Case Study: A Three-Helix Minibinder Against a DUF4783 Domain-Containing Protein

The target is the DUF4783 domain-containing protein from Paludibacter, shown here as a sequence that may be one domain of it: MKRCIALLSIVLTTLVSAQFCNAQSFESQSASIAAAFNAKNATALSAYFCNSVELVLPGLDDTYPKVQARNHVADFFAKQPTKSFEILHQGSRANVSFIVGQLTTVTSSFRVNMLFKKEGNVLKIYQLRIE

The binder is a minibinder of 72 residues, and the starting design is: SEKARRRLRRAFQDLAIDLAILEQKMEDPDSEPARIAVSAISRVLRFIAGGMRGGPEELYNEVRSRIEALSQ

No laboratory measurement stands behind what follows: the structures and the effects on binding are all computational predictions.

1. The first mutant carries threonine in place of Arg9, lysine in place of Arg10 and tyrosine in place of Ile21, all in the binder's first helix. Predicted affinity for the target worsens, and the starting design remains the current lead. There, Arg9 forms a salt bridge with the target's Glu54, Arg10 pairs with Glu54 and Asp61, and Ile21 rests against His89 and Phe98. The mutant's pose is too uncertain to read new contacts from. One likely factor is that threonine has no charge to offer Glu54.

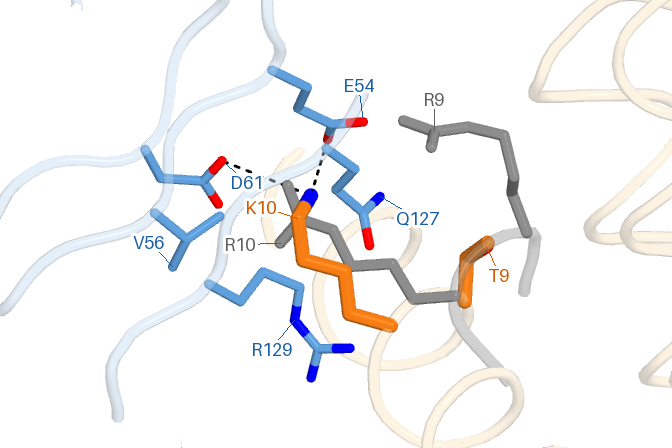
Threonine at position 9 and lysine at position 10 of the binder (old side chains gray, new ones orange) near target residues Glu54, Asp61 and Arg129 (blue). Throughout, dashed lines are the polar contacts of just the one model drawn; the discussion ignores those that don't recur across predictions.

2. The next mutant has arginine in place of Gln13 and tyrosine in place of Asp14, both in helix 1, and asparagine in place of Gln72 at the chain's end. These mutations appear detrimental to predicted binding, and the lead is unchanged. In the lead, Gln13 lies on the target's Leu115 and hydrogen-bonds to Gln127, Asp14 forms a salt bridge with Arg129, and Gln72 has no lasting contact. The new pose is unreliable. Tyrosine cannot supply the negative charge that Arg129 loses, which may be part of the cause.

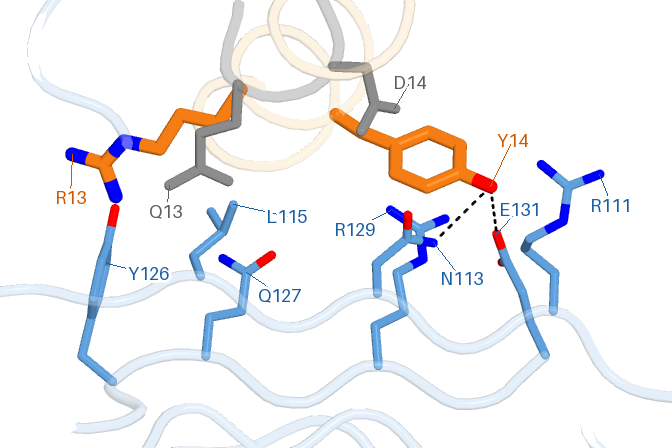
Arginine at position 13 and tyrosine at position 14 of the binder near target residues Leu115, Gln127 and Arg129.

3. This mutant has methionine in place of Gln24, near the end of helix 1, with alanine in place of Pro33 and glutamine in place of Leu45, both in helix 2. It probably binds much more strongly, by prediction, and becomes the current lead, so all three mutations are carried forward. Gln24 had hydrogen-bonded to the backbone of the target's Gln90 and touched Arg93; Met24 instead covers Gly91, Arg93 and Phe98. Gln45 gains contact with Val96, while position 33 touches nothing before or after. The whole pose also shifts, bringing Ile41 against Ala94. Greater nonpolar contact from Met24 may contribute, but the three mutations are not separated here.

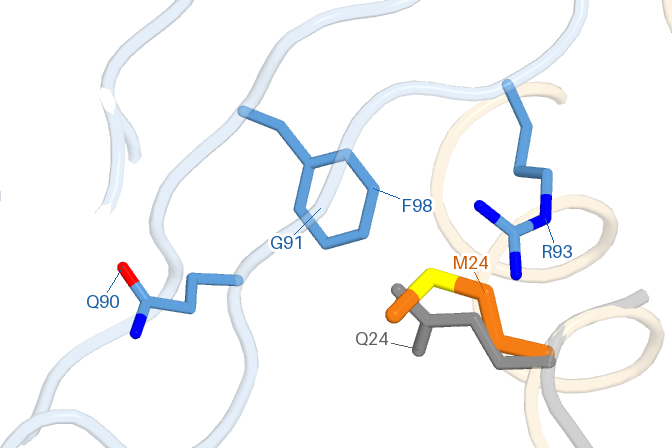
Methionine at position 24 of the binder near target residues Gln90, Gly91, Arg93 and Phe98.

4. Here lysine stands in place of Arg6, tryptophan in place of Gln13 and histidine in place of Asp14, all in helix 1. The computed binding verdict is much worse, and the lead stands. In it, Arg6 forms a salt bridge with the target's Asp61, Gln13 keeps its contacts with Leu115 and Gln127, and Asp14 both pairs with Arg129 and hydrogen-bonds to Asn113. The mutant gives no dependable pose. Histidine lacks aspartate's negative charge, so a weakened link to Arg129 is a reasonable suspicion.

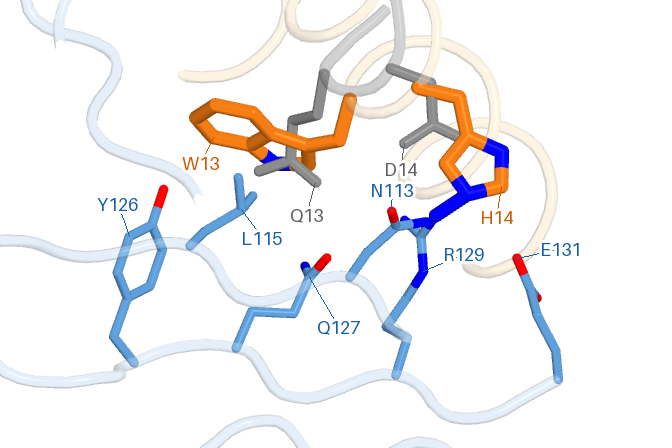
Tryptophan at position 13 and histidine at position 14 of the binder near target residues Asn113, Leu115, Gln127 and Arg129.

5. This mutant combines histidine in place of Arg10, tyrosine in place of Gln13 and aspartate in place of Met24, all in helix 1. Its predicted affinity falls sharply, and the lead is kept. His10 retains a hydrogen bond to the target's Glu54 but loses the salt bridges to Glu54 and Asp61. Tyr13 still covers Leu115 and Gln127, without the hydrogen bond. Asp24 only grazes the surface that Met24 covered, and Ile17 and Ile41 lose their contacts with Phe98 and Ala94. The small, charged Asp24 probably suits the contact with Phe98 poorly, though its share of the loss is unknown.

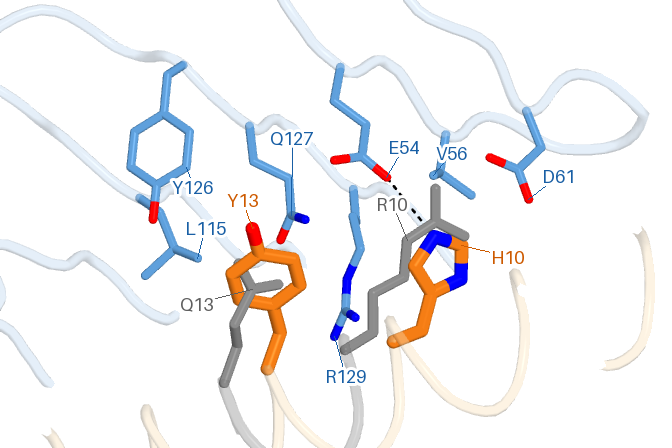
Histidine at position 10 and tyrosine at position 13 of the binder near target residues Glu54, Asp61, Leu115, Gln127 and Arg129.

6. The mutations are lysine in place of Arg6 and methionine in place of Ile21, in helix 1, and methionine in place of Gln45, in helix 2. Together they appear strongly detrimental to predicted binding, and the lead does not change. Yet Lys6 keeps the salt bridge with the target's Asp61, Met21 still meets His89 and Phe98, and Met45 touches Asn95 as well as Val96. Arg10 does lose its contact with Arg129. The listed contacts do not account for so large a drop.

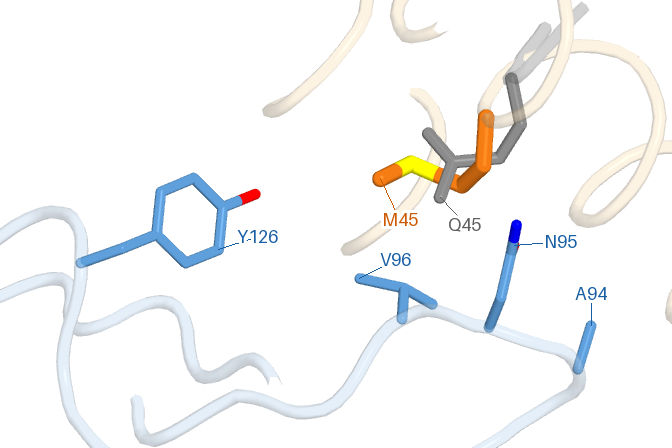
Methionine at position 45 of the binder near target residues Ala94, Asn95 and Val96.

7. This mutant has lysine in place of Arg9 and phenylalanine in place of Gln13, in helix 1, and isoleucine in place of Gln45, in helix 2. It probably binds far less strongly, by prediction, and the lead is retained. Lys9 makes only a marginal contact with the target's Glu54 where Arg9 had a salt bridge. Phe13 stays on Leu115 but drops the hydrogen bond to Gln127, and Ile45 still meets Val96. Phenylalanine's nonpolar ring cannot replace that polar contact, one plausible reason among the three mutations.

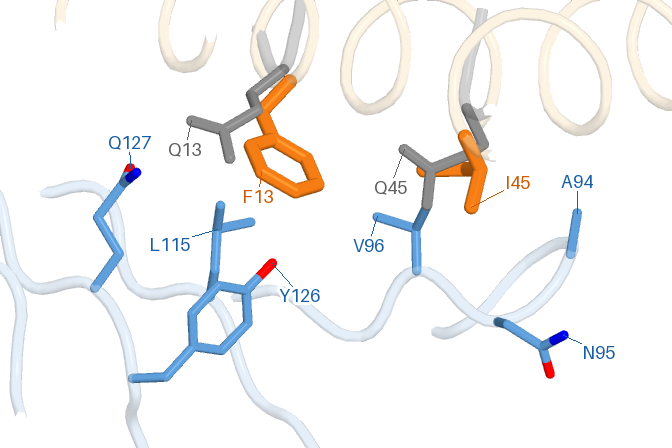
Phenylalanine at position 13 and isoleucine at position 45 of the binder near target residues Val96, Leu115 and Gln127.

8. Lysine in place of Arg9, serine in place of Ile17 and threonine in place of Ala20 all fall in helix 1. The computed verdict on binding is much worse, and the lead holds. There, Ile17 lies against the target's Phe98 and Leu115, while Ala20 sits close to Arg93 and Phe98. The mutant has no trustworthy pose. Serine is smaller and more polar than isoleucine, so it probably covers the nonpolar patch less well.

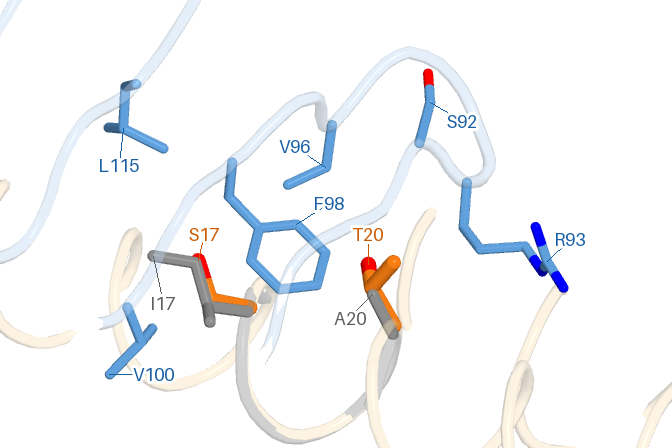
Serine at position 17 and threonine at position 20 of the binder, laid onto the earlier design's pose, near target residues Arg93, Phe98 and Leu115.

9. This mutant places glutamate at Arg9 and leucine at Ile21, in helix 1, and leucine at Ile41, in helix 2. Predicted affinity for the target worsens, and the lead stays as it was. Glu9 now faces the target's Glu54, like charge against like. Leu21 keeps the contacts with His89 and Phe98, and Leu41 reaches Arg93 and Val96 as well as Ala94, but Met24 loses Phe98. Repulsion between the two glutamates is the likeliest contributor visible in the contacts.

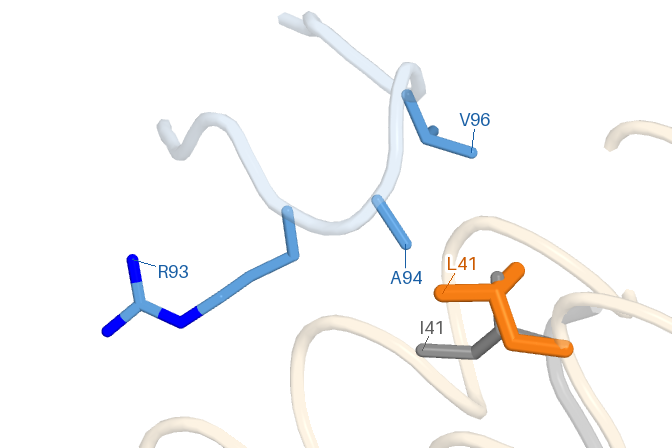
Leucine at position 41 of the binder near target residues Arg93, Ala94 and Val96.

10. Glutamate in place of Gln13, asparagine in place of Asp14 and leucine in place of Lys25 make up this mutant, all in helix 1. They appear highly detrimental to predicted binding, and the lead is unchanged. Glu13 preserves the contacts with the target's Leu115 and Gln127. Asn14 exchanges the salt bridge with Arg129 for a hydrogen bond and loses Asn113, while Leu25 gives up a faint contact with His89. Losing the charge at position 14 may weaken the hold on Arg129.

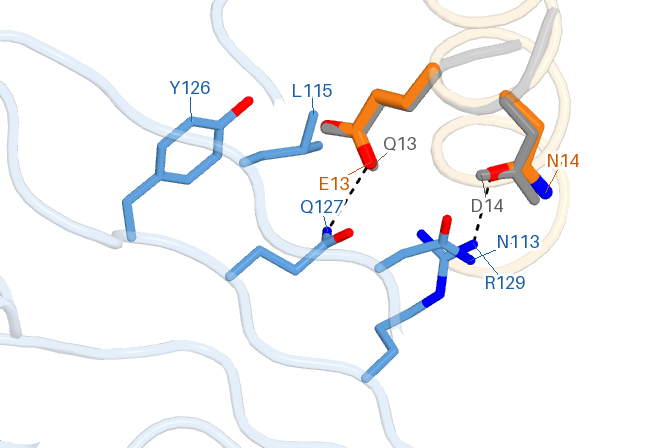
Glutamate at position 13 and asparagine at position 14 of the binder near target residues Asn113, Leu115, Gln127 and Arg129.

11. This mutant has methionine in place of Gln13 and valine in place of both Ile17 and Ile21, along helix 1. It probably binds much less strongly, by prediction, and the lead remains. Met13 keeps the target's Leu115 but not the hydrogen bond to Gln127. Val17 keeps Phe98 but no longer reaches Leu115, whereas Val21 retains both His89 and Phe98. Valine is shorter than isoleucine, which fits the lost contact at position 17.

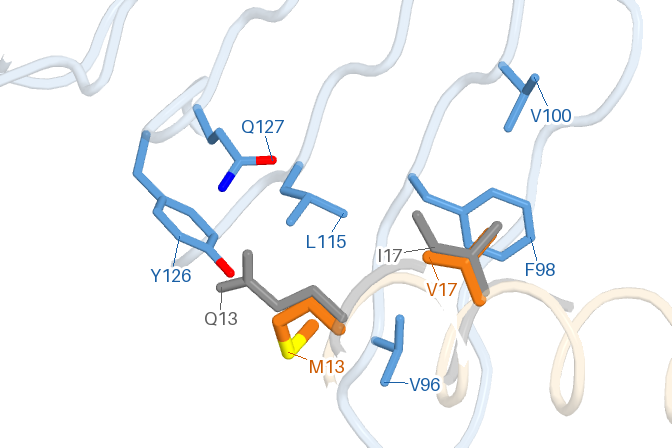
Methionine at position 13 and valine at position 17 of the binder near target residues Phe98, Leu115 and Gln127.

12. Asparagine in place of Arg9, with tyrosine in place of both Asp14 and Ile21, changes three helix 1 positions. The binding verdict is again a prediction, and it is much worse; the lead is kept. The lead's salt bridges from Arg9 to the target's Glu54 and from Asp14 to Arg129 both depend on charge, which asparagine and tyrosine lack. That probably matters, but the mutant's pose is too uncertain to show what replaces them.

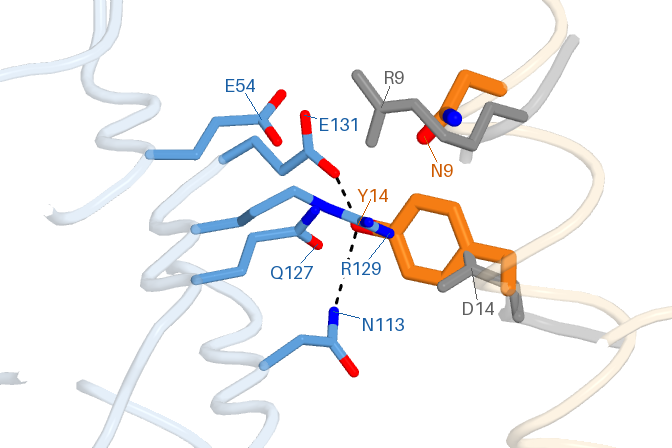
Asparagine at position 9 and tyrosine at position 14 of the binder near target residues Glu54, Asn113 and Arg129.

13. This mutant has glutamate in place of Gln13 and glutamine in place of Met24, in helix 1, and tryptophan in place of Arg43, in helix 2. Its predicted affinity worsens greatly, and the lead stands. Glu13 keeps both of its predecessor's contacts, and position 43 touches nothing in either version. Gln24 returns to the hydrogen bond with the backbone of the target's Gln90 and the contact with Arg93, giving up Gly91 and Phe98. Lost nonpolar contact at position 24 is a plausible cause, though Trp43 cannot be excluded.

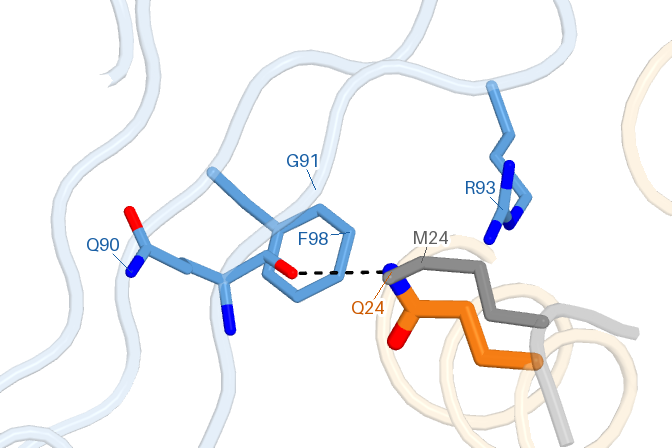
Glutamine at position 24 of the binder near target residues Gln90, Gly91, Arg93 and Phe98.

14. Glutamate replaces both Arg10 and Asp14, and asparagine replaces Ala16, all in helix 1. These mutations appear detrimental to predicted binding, and the lead is retained. Glu10 gains a salt bridge with the target's Arg129 but now sits near Glu54 and Asp61, which share its charge. Glu14 keeps its links to Asn113 and Arg129, and Arg6 gains a salt bridge with Asp62. Repulsion around Glu10 probably outweighs these gains.

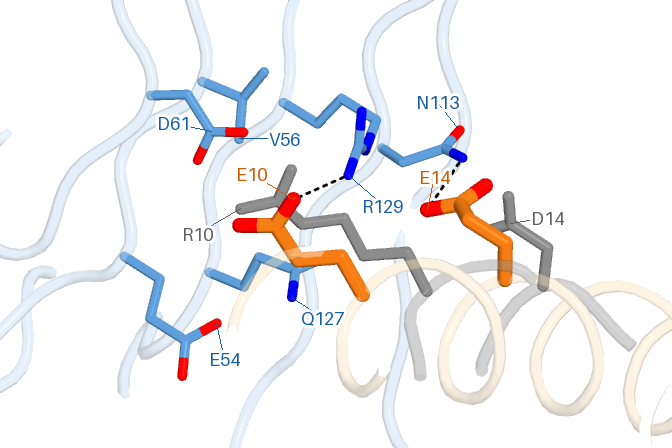
Glutamate at positions 10 and 14 of the binder near target residues Glu54, Asp61, Asn113 and Arg129.

15. The mutations here are leucine in place of Arg10, phenylalanine in place of Met24 and leucine in place of Lys25, all in helix 1. The mutant probably binds far less strongly, by prediction, and the lead holds. No reliable pose emerges, so the fate of Met24's contacts is unknown. Leucine at position 10 has no charge with which to answer the target's Glu54 and Asp61, a likely part of the loss.

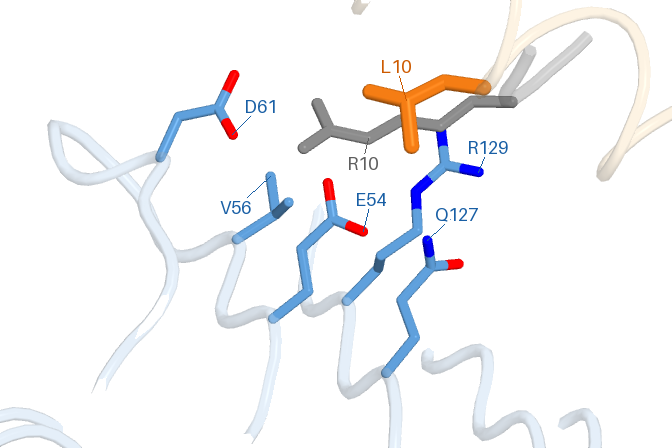
Leucine at position 10 of the binder near target residues Glu54, Asp61 and Arg129.

16. Leucine in place of Glu23, late in helix 1, joins asparagine in place of Asp28, in the following loop, and asparagine in place of Pro56, in helix 3. The computed binding verdict is improved, and this mutant becomes the current lead, with all three mutations carried forward. Glu23 had formed a salt bridge with the target's Arg93; Leu23 only skims Arg93 and Ala94. Positions 28 and 56 make no lasting contact. Ala20 gains Val96 while Gln45 loses it. These contacts do not explain the gain.

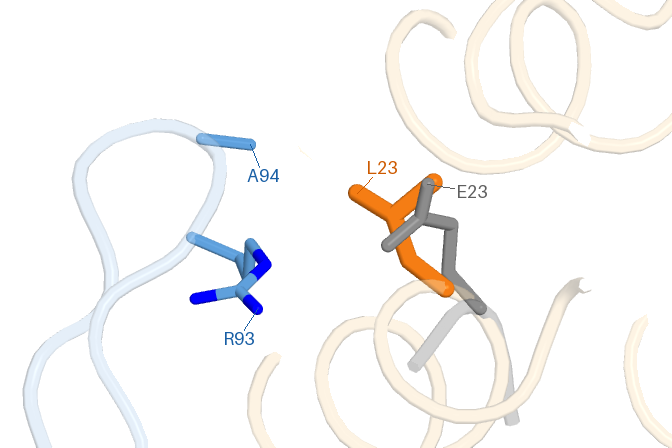
Leucine at position 23 of the binder near target residues Arg93 and Ala94.

17. Glutamate in place of Gln13 and glutamine in place of Asp18, in helix 1, accompany alanine in place of Ser31, in a loop. Predicted affinity is maintained, about level with the lead, which stays in place. Glu13 keeps the contact with the target's Leu115 and the hydrogen bond to Gln127, and the other two positions touch nothing lasting in either version. The unchanged contacts fit the unchanged prediction.

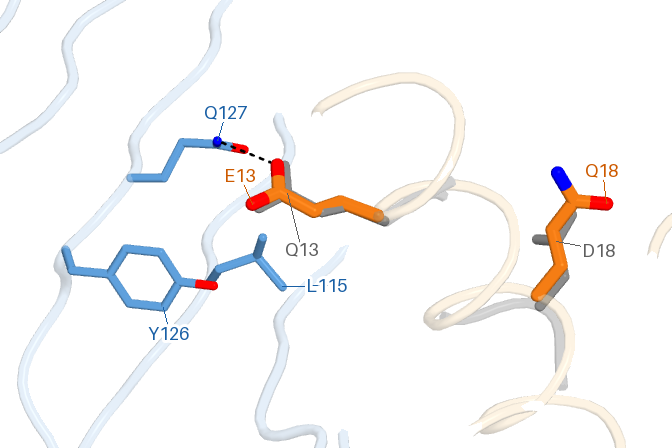
Glutamate at position 13 and glutamine at position 18 of the binder near target residues Leu115 and Gln127.

The best design overall is the mutant from paragraph 16, predicted to bind far better than the start: SEKARRRLRRAFQDLAIDLAILLMKMENPDSEAARIAVSAISRVQRFIAGGMRGGNEELYNEVRSRIEALSQ

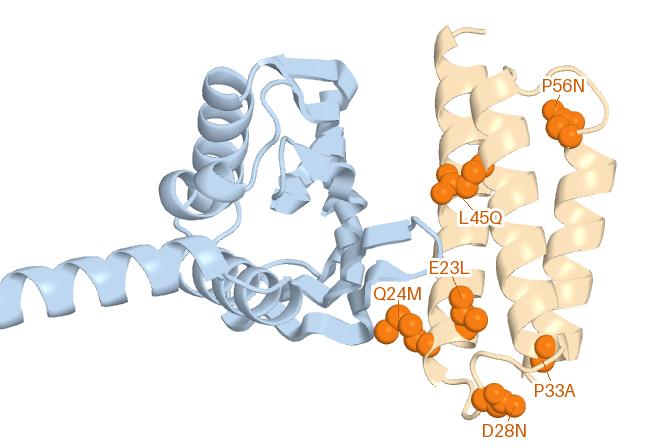
The whole final complex, with the target pale blue, the binder pale orange and the side chains that differ from the start as orange spheres.

What this target wants, according to the predictions, is a first helix that matches charge at one end and offers nonpolar surface further along. The target's Glu54 and Asp61 favor arginine at positions 6, 9 and 10. Every replacement tried there belongs to a losing mutant, though always in company; Lys6 even keeps its salt bridge, so its cost is unproven. Acidic residues at 9 and 10 are best avoided, since they face like charge. Asp14 answers Arg129, and no substitute does better, not even glutamate, which keeps the charge.

Position 13 favors a side chain that can both cover Leu115 and hydrogen-bond to Gln127. Glutamine does this, and glutamate seems tolerated; the aromatic residues and methionine appear only in losing mutants. Around Phe98, the predictions favor keeping isoleucine at 17 and 21 and small alanine at 20. Methionine at 24 is the best choice found: glutamine, aspartate and phenylalanine all sit in weaker mutants, so neither polarity nor mere bulk is a safe substitute.

In helix 2, Ile41 and Gln45 meet the stretch from Ala94 to Val96, and added nonpolar contact there accompanies no gain. Leucine at 23 belongs to an improved mutant, but its own share of that improvement remains open.